# Side-chain replacements in a minibinder against the SOUL heme-binding protein

The target was the SOUL heme-binding protein from Otomorpha, possibly a single domain of it.

Target sequence: MLKALGQVLFTGLQVPKYTTAESKGKDYEIRTYEAATWVSVTLKGTQGDAVMKEGFGKLFKYIQGENDKKVKVDMTAPVTCRIEPGAGPASESSFTVSFFIPQEHQADPPTPSSPGAGH

Starting binder sequence: LPMNVRIKFFSFFPQGEAEKEIDVKGVKSNEHLLEVLADYARKEKKNLKKEYGDVDGGLLFLLLVYDKETKERASFKAAFNKKGEVVVEEVQ

Structure prediction before any mutation:
């Protein structure tokens, strides 16, 4: 579930190019990002806080050099979390946490070393 | 109406990870919430530098915000640009 705050605190972090598809003043904005590669971790769980912490931890390790090229990747602004509910009421949800890969790495992105992470 | 929020604050830095939980009362708006998160991120960076030394080589905060009355939840990332300025963004 996306919750739009209508604000972006900026600047000095790279963001992917996008167009604004819809805006309702300060309430929310819908963006269409240009096609680009993101690094993602998919985790399953029932406790969203723990899953988010684990996902962020793996993505942090990736940008700090836990990748096939052993290089630091600059932090970017957008982070997404896609939640896909399980099939039944007791089923675990699937959480996909993603960072935008900065432009300098888009042509040949480093591959994560962490389990469950990829691009 | 003012919001009363709980913030689960997870920190990732080269030397390790940390977490804490903070209760904040009387948040006046979503804009005020962003200012609160930014101020707390700056405070936590200072605390981590005092305890662990240089963390400027990589510092990332995950802030899980829970509105105590409405039960609404929102997730934020805080990081620092190369000028040392805090950037707070909602996880979408």
């Amino acid at each position: 579930m996306l919750k739009a705050l209508g604000q972006v605190l900026f600047t000095g972090l790279q963001v992917p190019k996008y167009t604004t598809a819809e805006s309702k003043g300060k309430d929310y904005e819908i963006r269409t990002y240009e096609a680009a590669t993101w690094v993602s971790v998919t985790l399953k769980g029932t406790q969203g806080d723990a899953v988010m912490k684990e996902g962020f931890g793996k993505l942090f390790k990736y940008i700090q050099g836990e990748n096939d090229k052993k290089v630091k990747v600059d932090m970017t602004a957008p982070v997404t979390c896609r939640i896909e509910p399980g099939a039944g009421p007791a089923s675990e949800s699937s959480f996909t946490v993603s960072f935008f890969i900065p432009q300098e790495h888009q042509a040949d992105p480093p591959t994560p070393s962490s389990p469950g992470a990829g691009h | 109406l003012p919001m009363n929020v709980r913030i689960k604050f997870f920190s990732f830095f080269p030397q390790g990870e940390a977490e804490k939980e903070i209760d904040v009362k009387g948040v006046k708006s979503n804009e005020h919430l962003l200012e609160v998160l930014a101020d707390y991120a700056r405070k936590e960076k200072k605390n981590l530098k005092k305890e662990y030394g240089d963390v400027d080589g990589g510092l990332l905060f995950l802030l899980l915000v829970y509105d105590k009355e409405t039960k609404e939840r929102a997730s934020f990332k805080a990081a620092f640009n190369k000028k040392g300025e805090v950037v707070v963004e909602e996880v979408q």

All structures and effects on binding described here were computed rather than measured.

## 1. p.Phe10Arg

Phe10, in the binder's first strand, lay against target Lys53. With arginine there, predicted affinity was much lower, and the starting design remained the incumbent. The variant could not be placed on the target with confidence. A likely reason is that a ring able to cover the lysine's hydrocarbon stem gave way to a positive charge that would repel its tip.

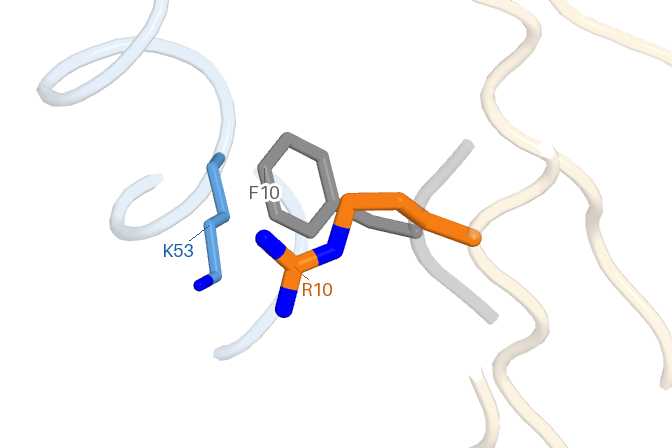
The p.Phe10Arg replacement beside target Lys53, with the old side chain in gray, the new one in orange and the target in blue. These views use one predicted model apiece and draw its polar contacts as dashes; some don't hold up in repeat predictions, and the text doesn't count them.

## 2. p.Leu60Val

Leu60, in the binder's third strand, sat in a hydrophobic patch formed by target Phe56, Phe60, Met75 and Phe99. Predicted affinity came out lower, so valine was dropped. It no longer touched Phe99, probably because it is too short to fill the patch. Binder Phe12, Lys82 and Val91 also lost contact with target Lys53, Asp74 and Phe56, respectively.

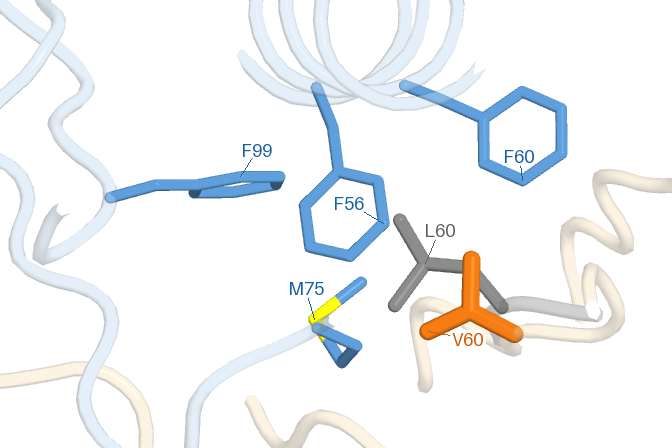
The p.Leu60Val replacement among target Phe56, Phe60, Met75 and Phe99.

## 3. p.Lys77Tyr

Lys77, in the binder's fourth strand, rested on target Phe56 and Val79 and hydrogen-bonded to the backbone of target Thr76. Tyrosine gave higher predicted affinity, and this variant became the incumbent.

The ring kept Phe56 and Val79 and added target Met75, while binder Val87 picked up target Thr11. A flat ring probably covers this nonpolar surface better than a flexible, charged chain. The gain came despite losing the Thr76 hydrogen bond, the salt bridge from binder Glu19 to target Lys53, and the contacts of binder Asn30 and Phe76 with target Leu5.

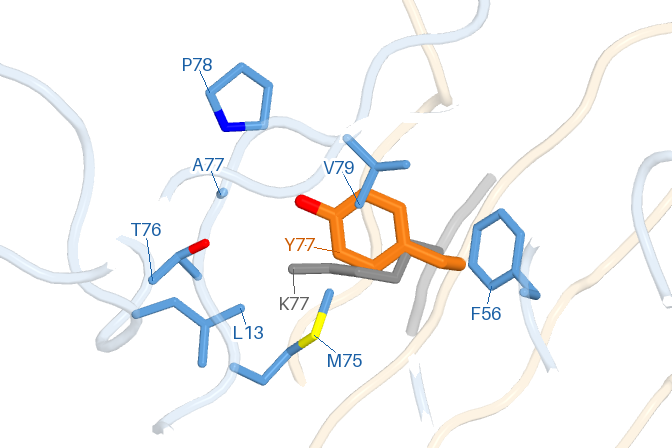
The p.Lys77Tyr replacement with target Phe56, Met75, Thr76 and Val79.

## 4. p.Glu72Asp

Glu72, in the binder's fourth strand, had no lasting contact with the target. Shortening it left predicted affinity about the same, and the incumbent stayed. Aspartate kept the charge and likewise found no partner. Binder Leu34 lost contact with target Leu5, at no evident cost.

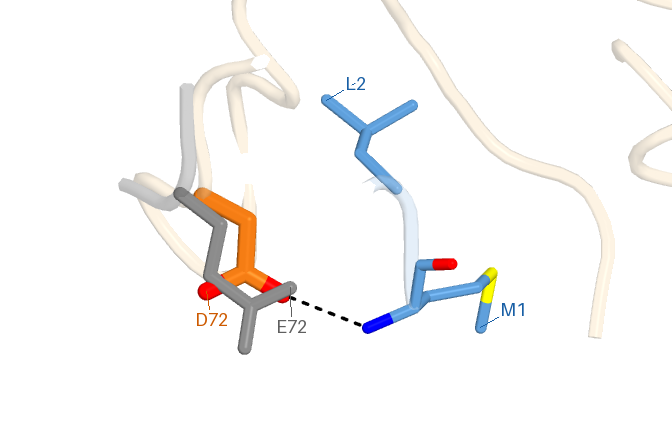
The p.Glu72Asp replacement near target Met1 and Leu2.

## 5. p.Glu31Lys/p.Leu60Gln

Glu31, in the binder's first helix, made no consistent target contact, whereas Leu60 filled the patch of target Phe56, Phe60, Met75 and Phe99. The pair had lower predicted affinity and was discarded.

Lys31 found no partner. Gln60 missed Phe99, and binder Leu34 and Val91 came away from target Leu5 and Phe56. A polar amide in a greasy site is the likelier cause, although the replacements were not tested separately.

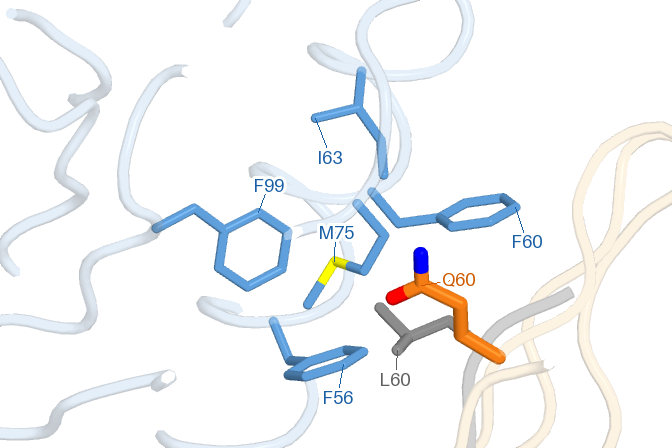
The p.Leu60Gln replacement among target Phe56, Phe60, Ile63, Met75 and Phe99.

## 6. p.Glu90Arg

Glu90, in the binder's fifth strand, only grazed target Leu2, Lys3 and Val79. Reversing its charge made no real difference to predicted affinity, so glutamate stayed. Arg90 settled against target Leu5, while binder Leu34 left that residue. Charge seemed to matter little at this edge of the interface.

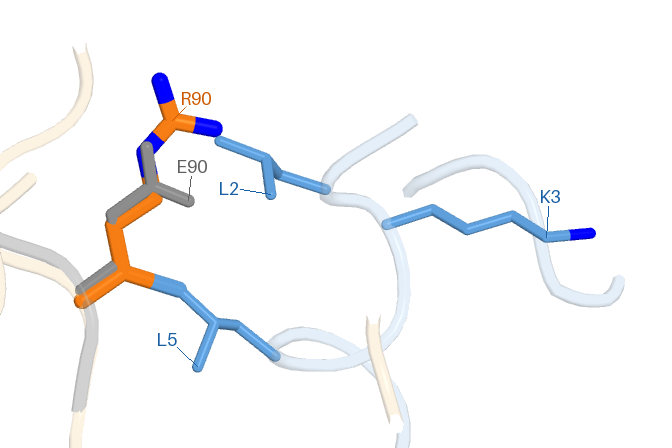
The p.Glu90Arg replacement near target Leu2, Lys3 and Leu5.

## 7. p.Phe10Asp/p.Gly57Ser

Binder Phe10 covered target Lys53, and Gly57, in a binder loop, made a backbone hydrogen bond to target Lys72. Predicted affinity was lower with these replacements, and neither was kept.

Asp10 formed a salt bridge with Lys53, which binder Leu62 now touched too. Ser57 bonded to the backbone of target Met75 instead of to Lys72, and binder Leu34 lost target Leu5. An exposed salt bridge may be a poor trade for a ring, or the loop may need glycine's flexibility; this variant could not tell the two apart.

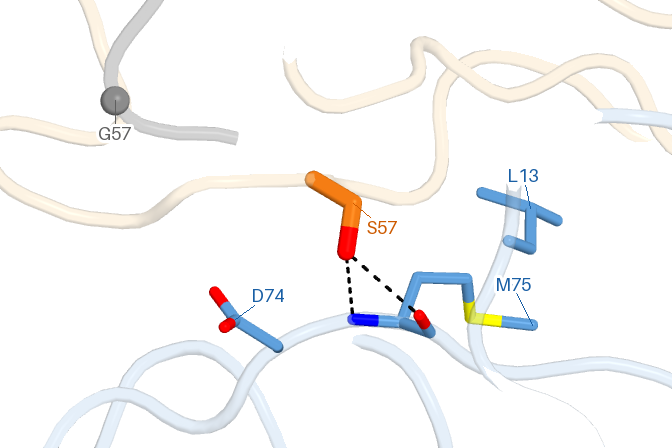
The p.Gly57Ser replacement near target Leu13, Asp74 and Met75, with the old binder superimposed on the new pose.

## 8. p.Leu60Glu

Binder Leu60 still occupied the patch of target Phe56, Phe60, Met75 and Phe99. Glutamate led to lower predicted affinity, and the incumbent held. Like valine and glutamine, it failed to touch Phe99 and cost binder Val91 its contact with target Phe56. Binder Leu34 also lost target Leu5. Stripping water from a carboxylate among nonpolar side chains probably added a penalty of its own.

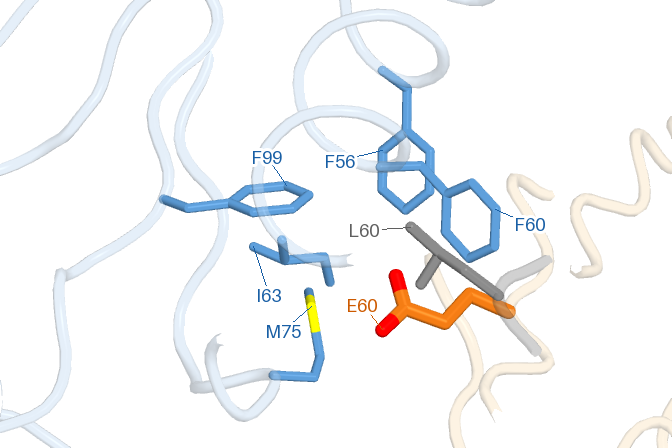
The p.Leu60Glu replacement among target Phe56, Phe60, Ile63, Met75 and Phe99.

## 9. p.Glu31Gln

Binder Glu31 had no regular partner on the target. Predicted affinity was essentially unchanged without its charge, and the variant was set aside. Gln31 also made no lasting contact, and binder Leu34 again slipped off target Leu5. This tolerance supported the idea that position 60 caused the drop in variant 5.

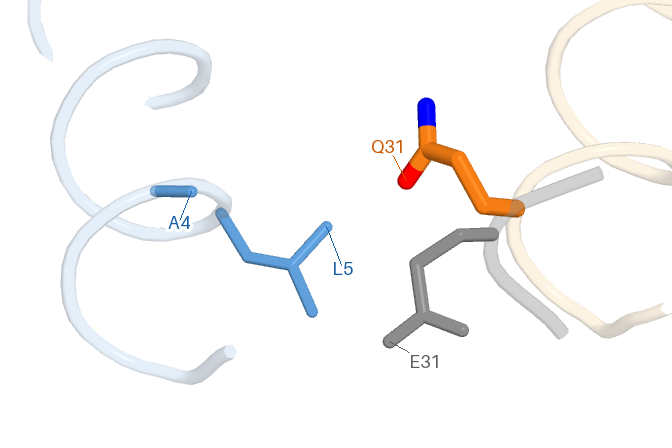
The p.Glu31Gln replacement near target Ala4 and Leu5.

## 10. p.Phe9Leu/p.Leu34Asn

Phe9, in the binder's first strand, did not engage the target, while Leu34, in its first helix, touched target Leu5. Together the replacements yielded higher predicted affinity, and both joined Tyr77 in the new incumbent.

Neither Leu9 nor Asn34 held any contact with the target, so the contacts did not explain the gain. A change in the binder's own packing is one possibility.

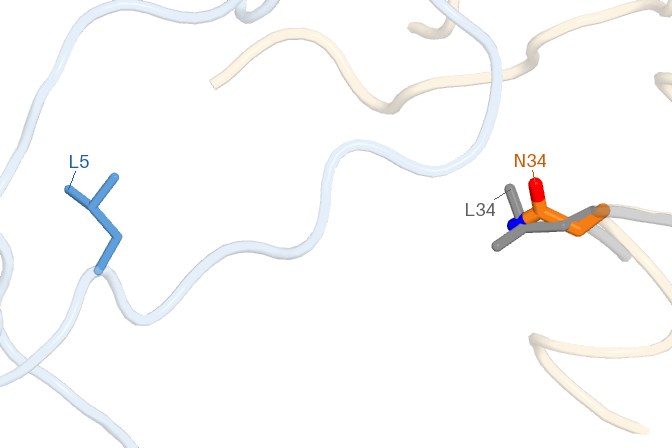
The p.Leu34Asn replacement near target Leu5.

## 11. p.Glu72Asp/p.Glu89Gln

In the incumbent, neither Glu72 nor the fifth-strand residue Glu89 had a stable target contact. The variant roughly matched it in predicted affinity and was not adopted.

Asp72 hydrogen-bonded to the backbone of target Met1 and touched target Leu2, while Gln89 brushed target Thr11 and Ala77. Binder Met3 and Asn30 also reached target Leu2 and Lys3, respectively. That end of the target may be too mobile for such contacts to add much.

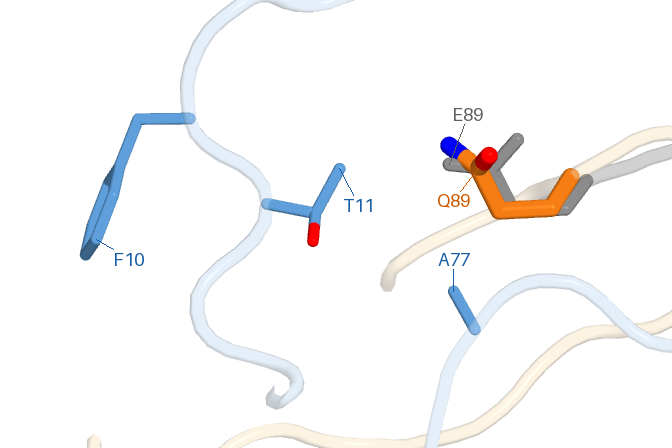
The p.Glu89Gln replacement near target Phe10, Thr11 and Ala77.

## 12. p.Asn34Leu

Binder Asn34, which made no lasting target contact, was returned to leucine. No appreciable change in predicted affinity followed, and the incumbent kept asparagine. Leu34 regained target Leu5, so that contact appeared dispensable. Because Leu9 was still present, this pointed to p.Phe9Leu as the likelier source of the gain in variant 10.

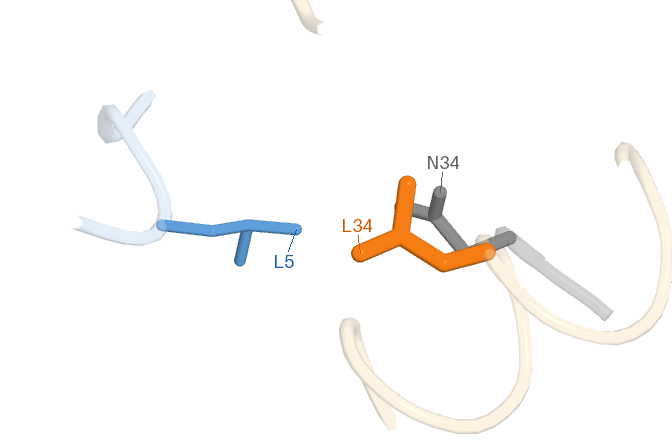
The p.Asn34Leu replacement beside target Leu5.

## 13. p.His32Asp/p.Asn34Leu

His32 and Asn34, both in the binder's first helix, lacked steady partners on the target. Predicted affinity stayed about level, leaving the incumbent in place. Asp32 found no partner either, and Leu34 only skimmed target Leu5. This helix seemed to contribute little directly.

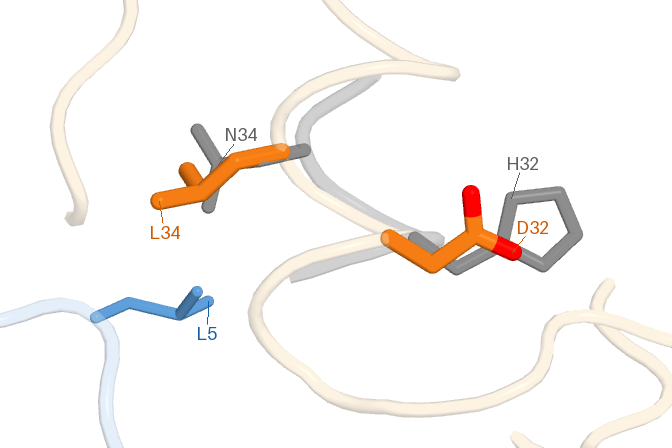
The p.His32Asp/p.Asn34Leu replacements, with target Leu5.

## 14. p.Phe12Gln/p.Gly58Ser

Phe12, in the binder's first strand, lay across target Lys53, Phe56, Gly57 and Phe60. Gly58, in a binder loop, lightly touched target Phe60 and Gln64. This variant's predicted affinity was lower, and it was rejected.

The binder shifted on the target. Gln12 retained only Phe60, and Ser58 made a backbone hydrogen bond to Gln64. Binder Phe10, Leu60 and Leu62 picked up target Phe60, Ile63 and Lys53, respectively, but Leu60 lost target Phe99 and binder Gly57 lost its bond to target Lys72. Removing a ring that lay flat on the target helix is a plausible cause, though the serine may have contributed.

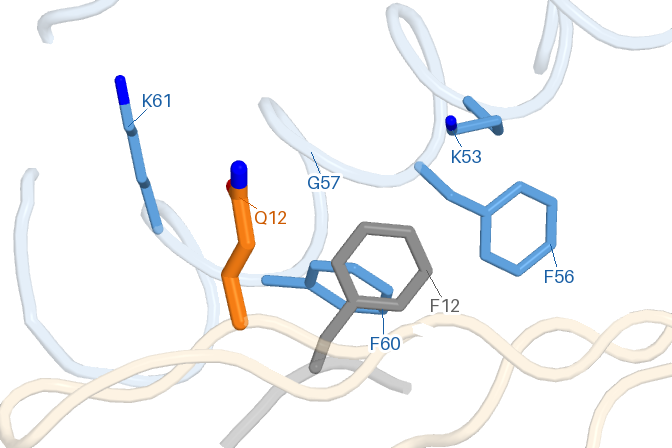
The p.Phe12Gln replacement against target Lys53, Phe56, Gly57 and Phe60.

## 15. p.His32Glu/p.Tyr77His

Binder His32 held no target contact. Tyr77 covered target Phe56, Met75 and Val79, and in the incumbent it also hydrogen-bonded to the Val79 backbone. The pair proved about equal in predicted affinity and was not carried forward.

Glu32 stayed unengaged. His77 kept Phe56 and Val79 but gave up Met75 and the hydrogen bond, and both it and binder Glu89 touched target Ala77. A flat ring at position 77 may therefore matter more than tyrosine's hydroxyl.

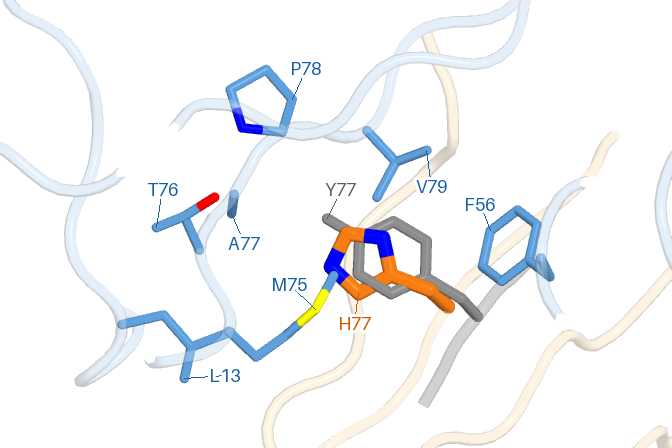
The p.Tyr77His replacement with target Phe56, Met75, Ala77 and Val79.

## 16. p.Pro14Ala/p.Val87Leu

Pro14, in a binder loop, just reached target Phe60 and Gln64, while Val87, in the fifth strand, rested on target Thr11 and Leu13. Predicted affinity hardly moved, so the incumbent stood. Ala14 still grazed Phe60, and Leu87 had the same partners as valine, suggesting that the extra bulk fitted but gained nothing.

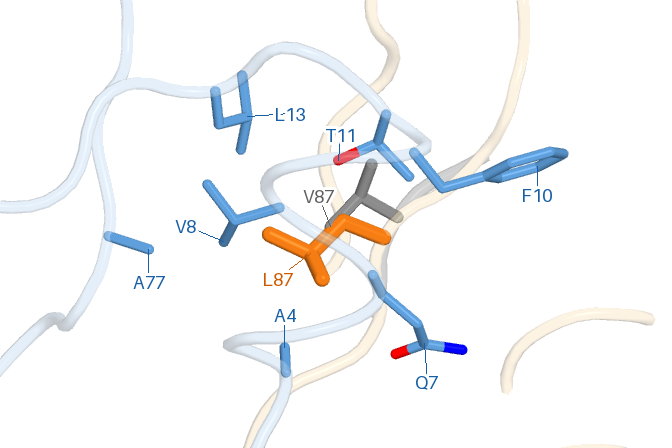
The p.Val87Leu replacement with target Thr11, Leu13 and their neighbors.

## 17. p.Glu72Asp

Binder Glu72, still without a lasting target contact, was shortened on its own in the current incumbent. The outcome was about the same predicted affinity, and glutamate was retained. Asp72 made no steady contact, so its interactions in variant 11 were probably incidental.

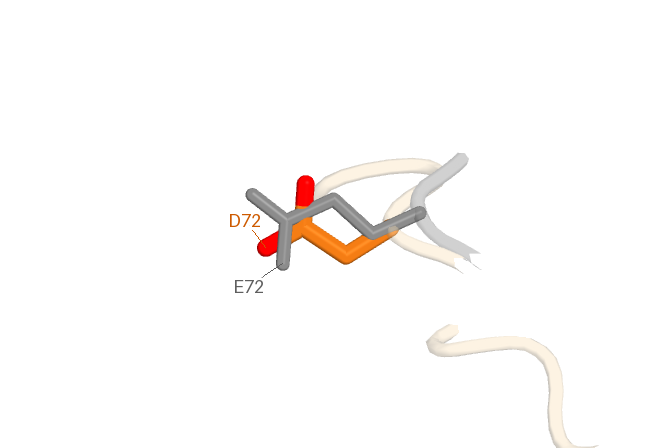
The p.Glu72Asp replacement, with no target residue close enough to be drawn.

## The final design and what the target wants

The best design was variant 10, carrying p.Phe9Leu/p.Leu34Asn/p.Lys77Tyr. Its predicted affinity was much higher than that of the starting design, and its interface was modelled with confidence.

Final binder sequence: LPMNVRIKLFSFFPQGEAEKEIDVKGVKSNEHLNEVLADYARKEKKNLKKEYGDVDGGLLFLLLVYDKETKERASFYAAFNKKGEVVVEEVQ

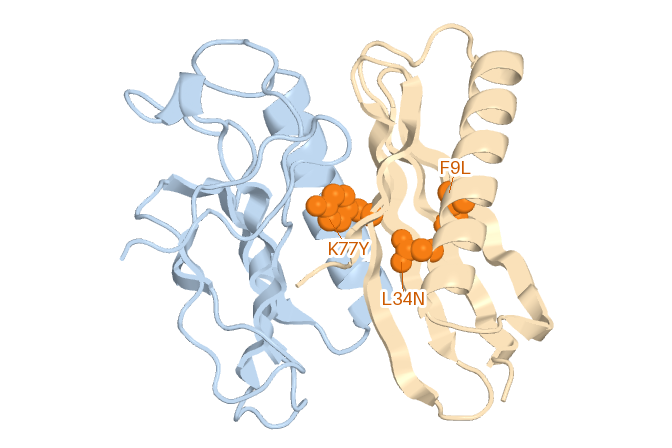
The final complex, with the target in pale blue, the binder in pale orange and the side chains that differ from the start as orange spheres.

The predictions favored covering the nonpolar surface around target Phe56, Phe60, Met75, Val79 and Phe99. On the binder, that meant leucine at position 60, reaching Phe99, and a ring at 77, where tyrosine beat lysine and histidine appeared comparable. They also favored keeping binder Phe10 against target Lys53 and Phe12 across the target helix, although Phe12 was only replaced as part of a pair. Leucine at binder position 9 probably helped indirectly.

Other modelled contacts were never tested. Binder Lys8 and Arg73 formed salt bridges with target Asp49, and binder Leu62 and Val91 lay on target Met52 and Phe56. Binder Asn81 bonded to the backbone of target Thr11, and binder Gln92 paired its backbone with target Val79 and Cys81.

The predictions argued against a positive charge at binder position 10 and against shorter, polar or charged residues at 60. Serine at binder position 57 or 58 is suspect, though neither was isolated. Extra contacts with the target's first few residues brought no predicted benefit, so the models favored close hydrophobic and aromatic packing at the center over additions at the rim.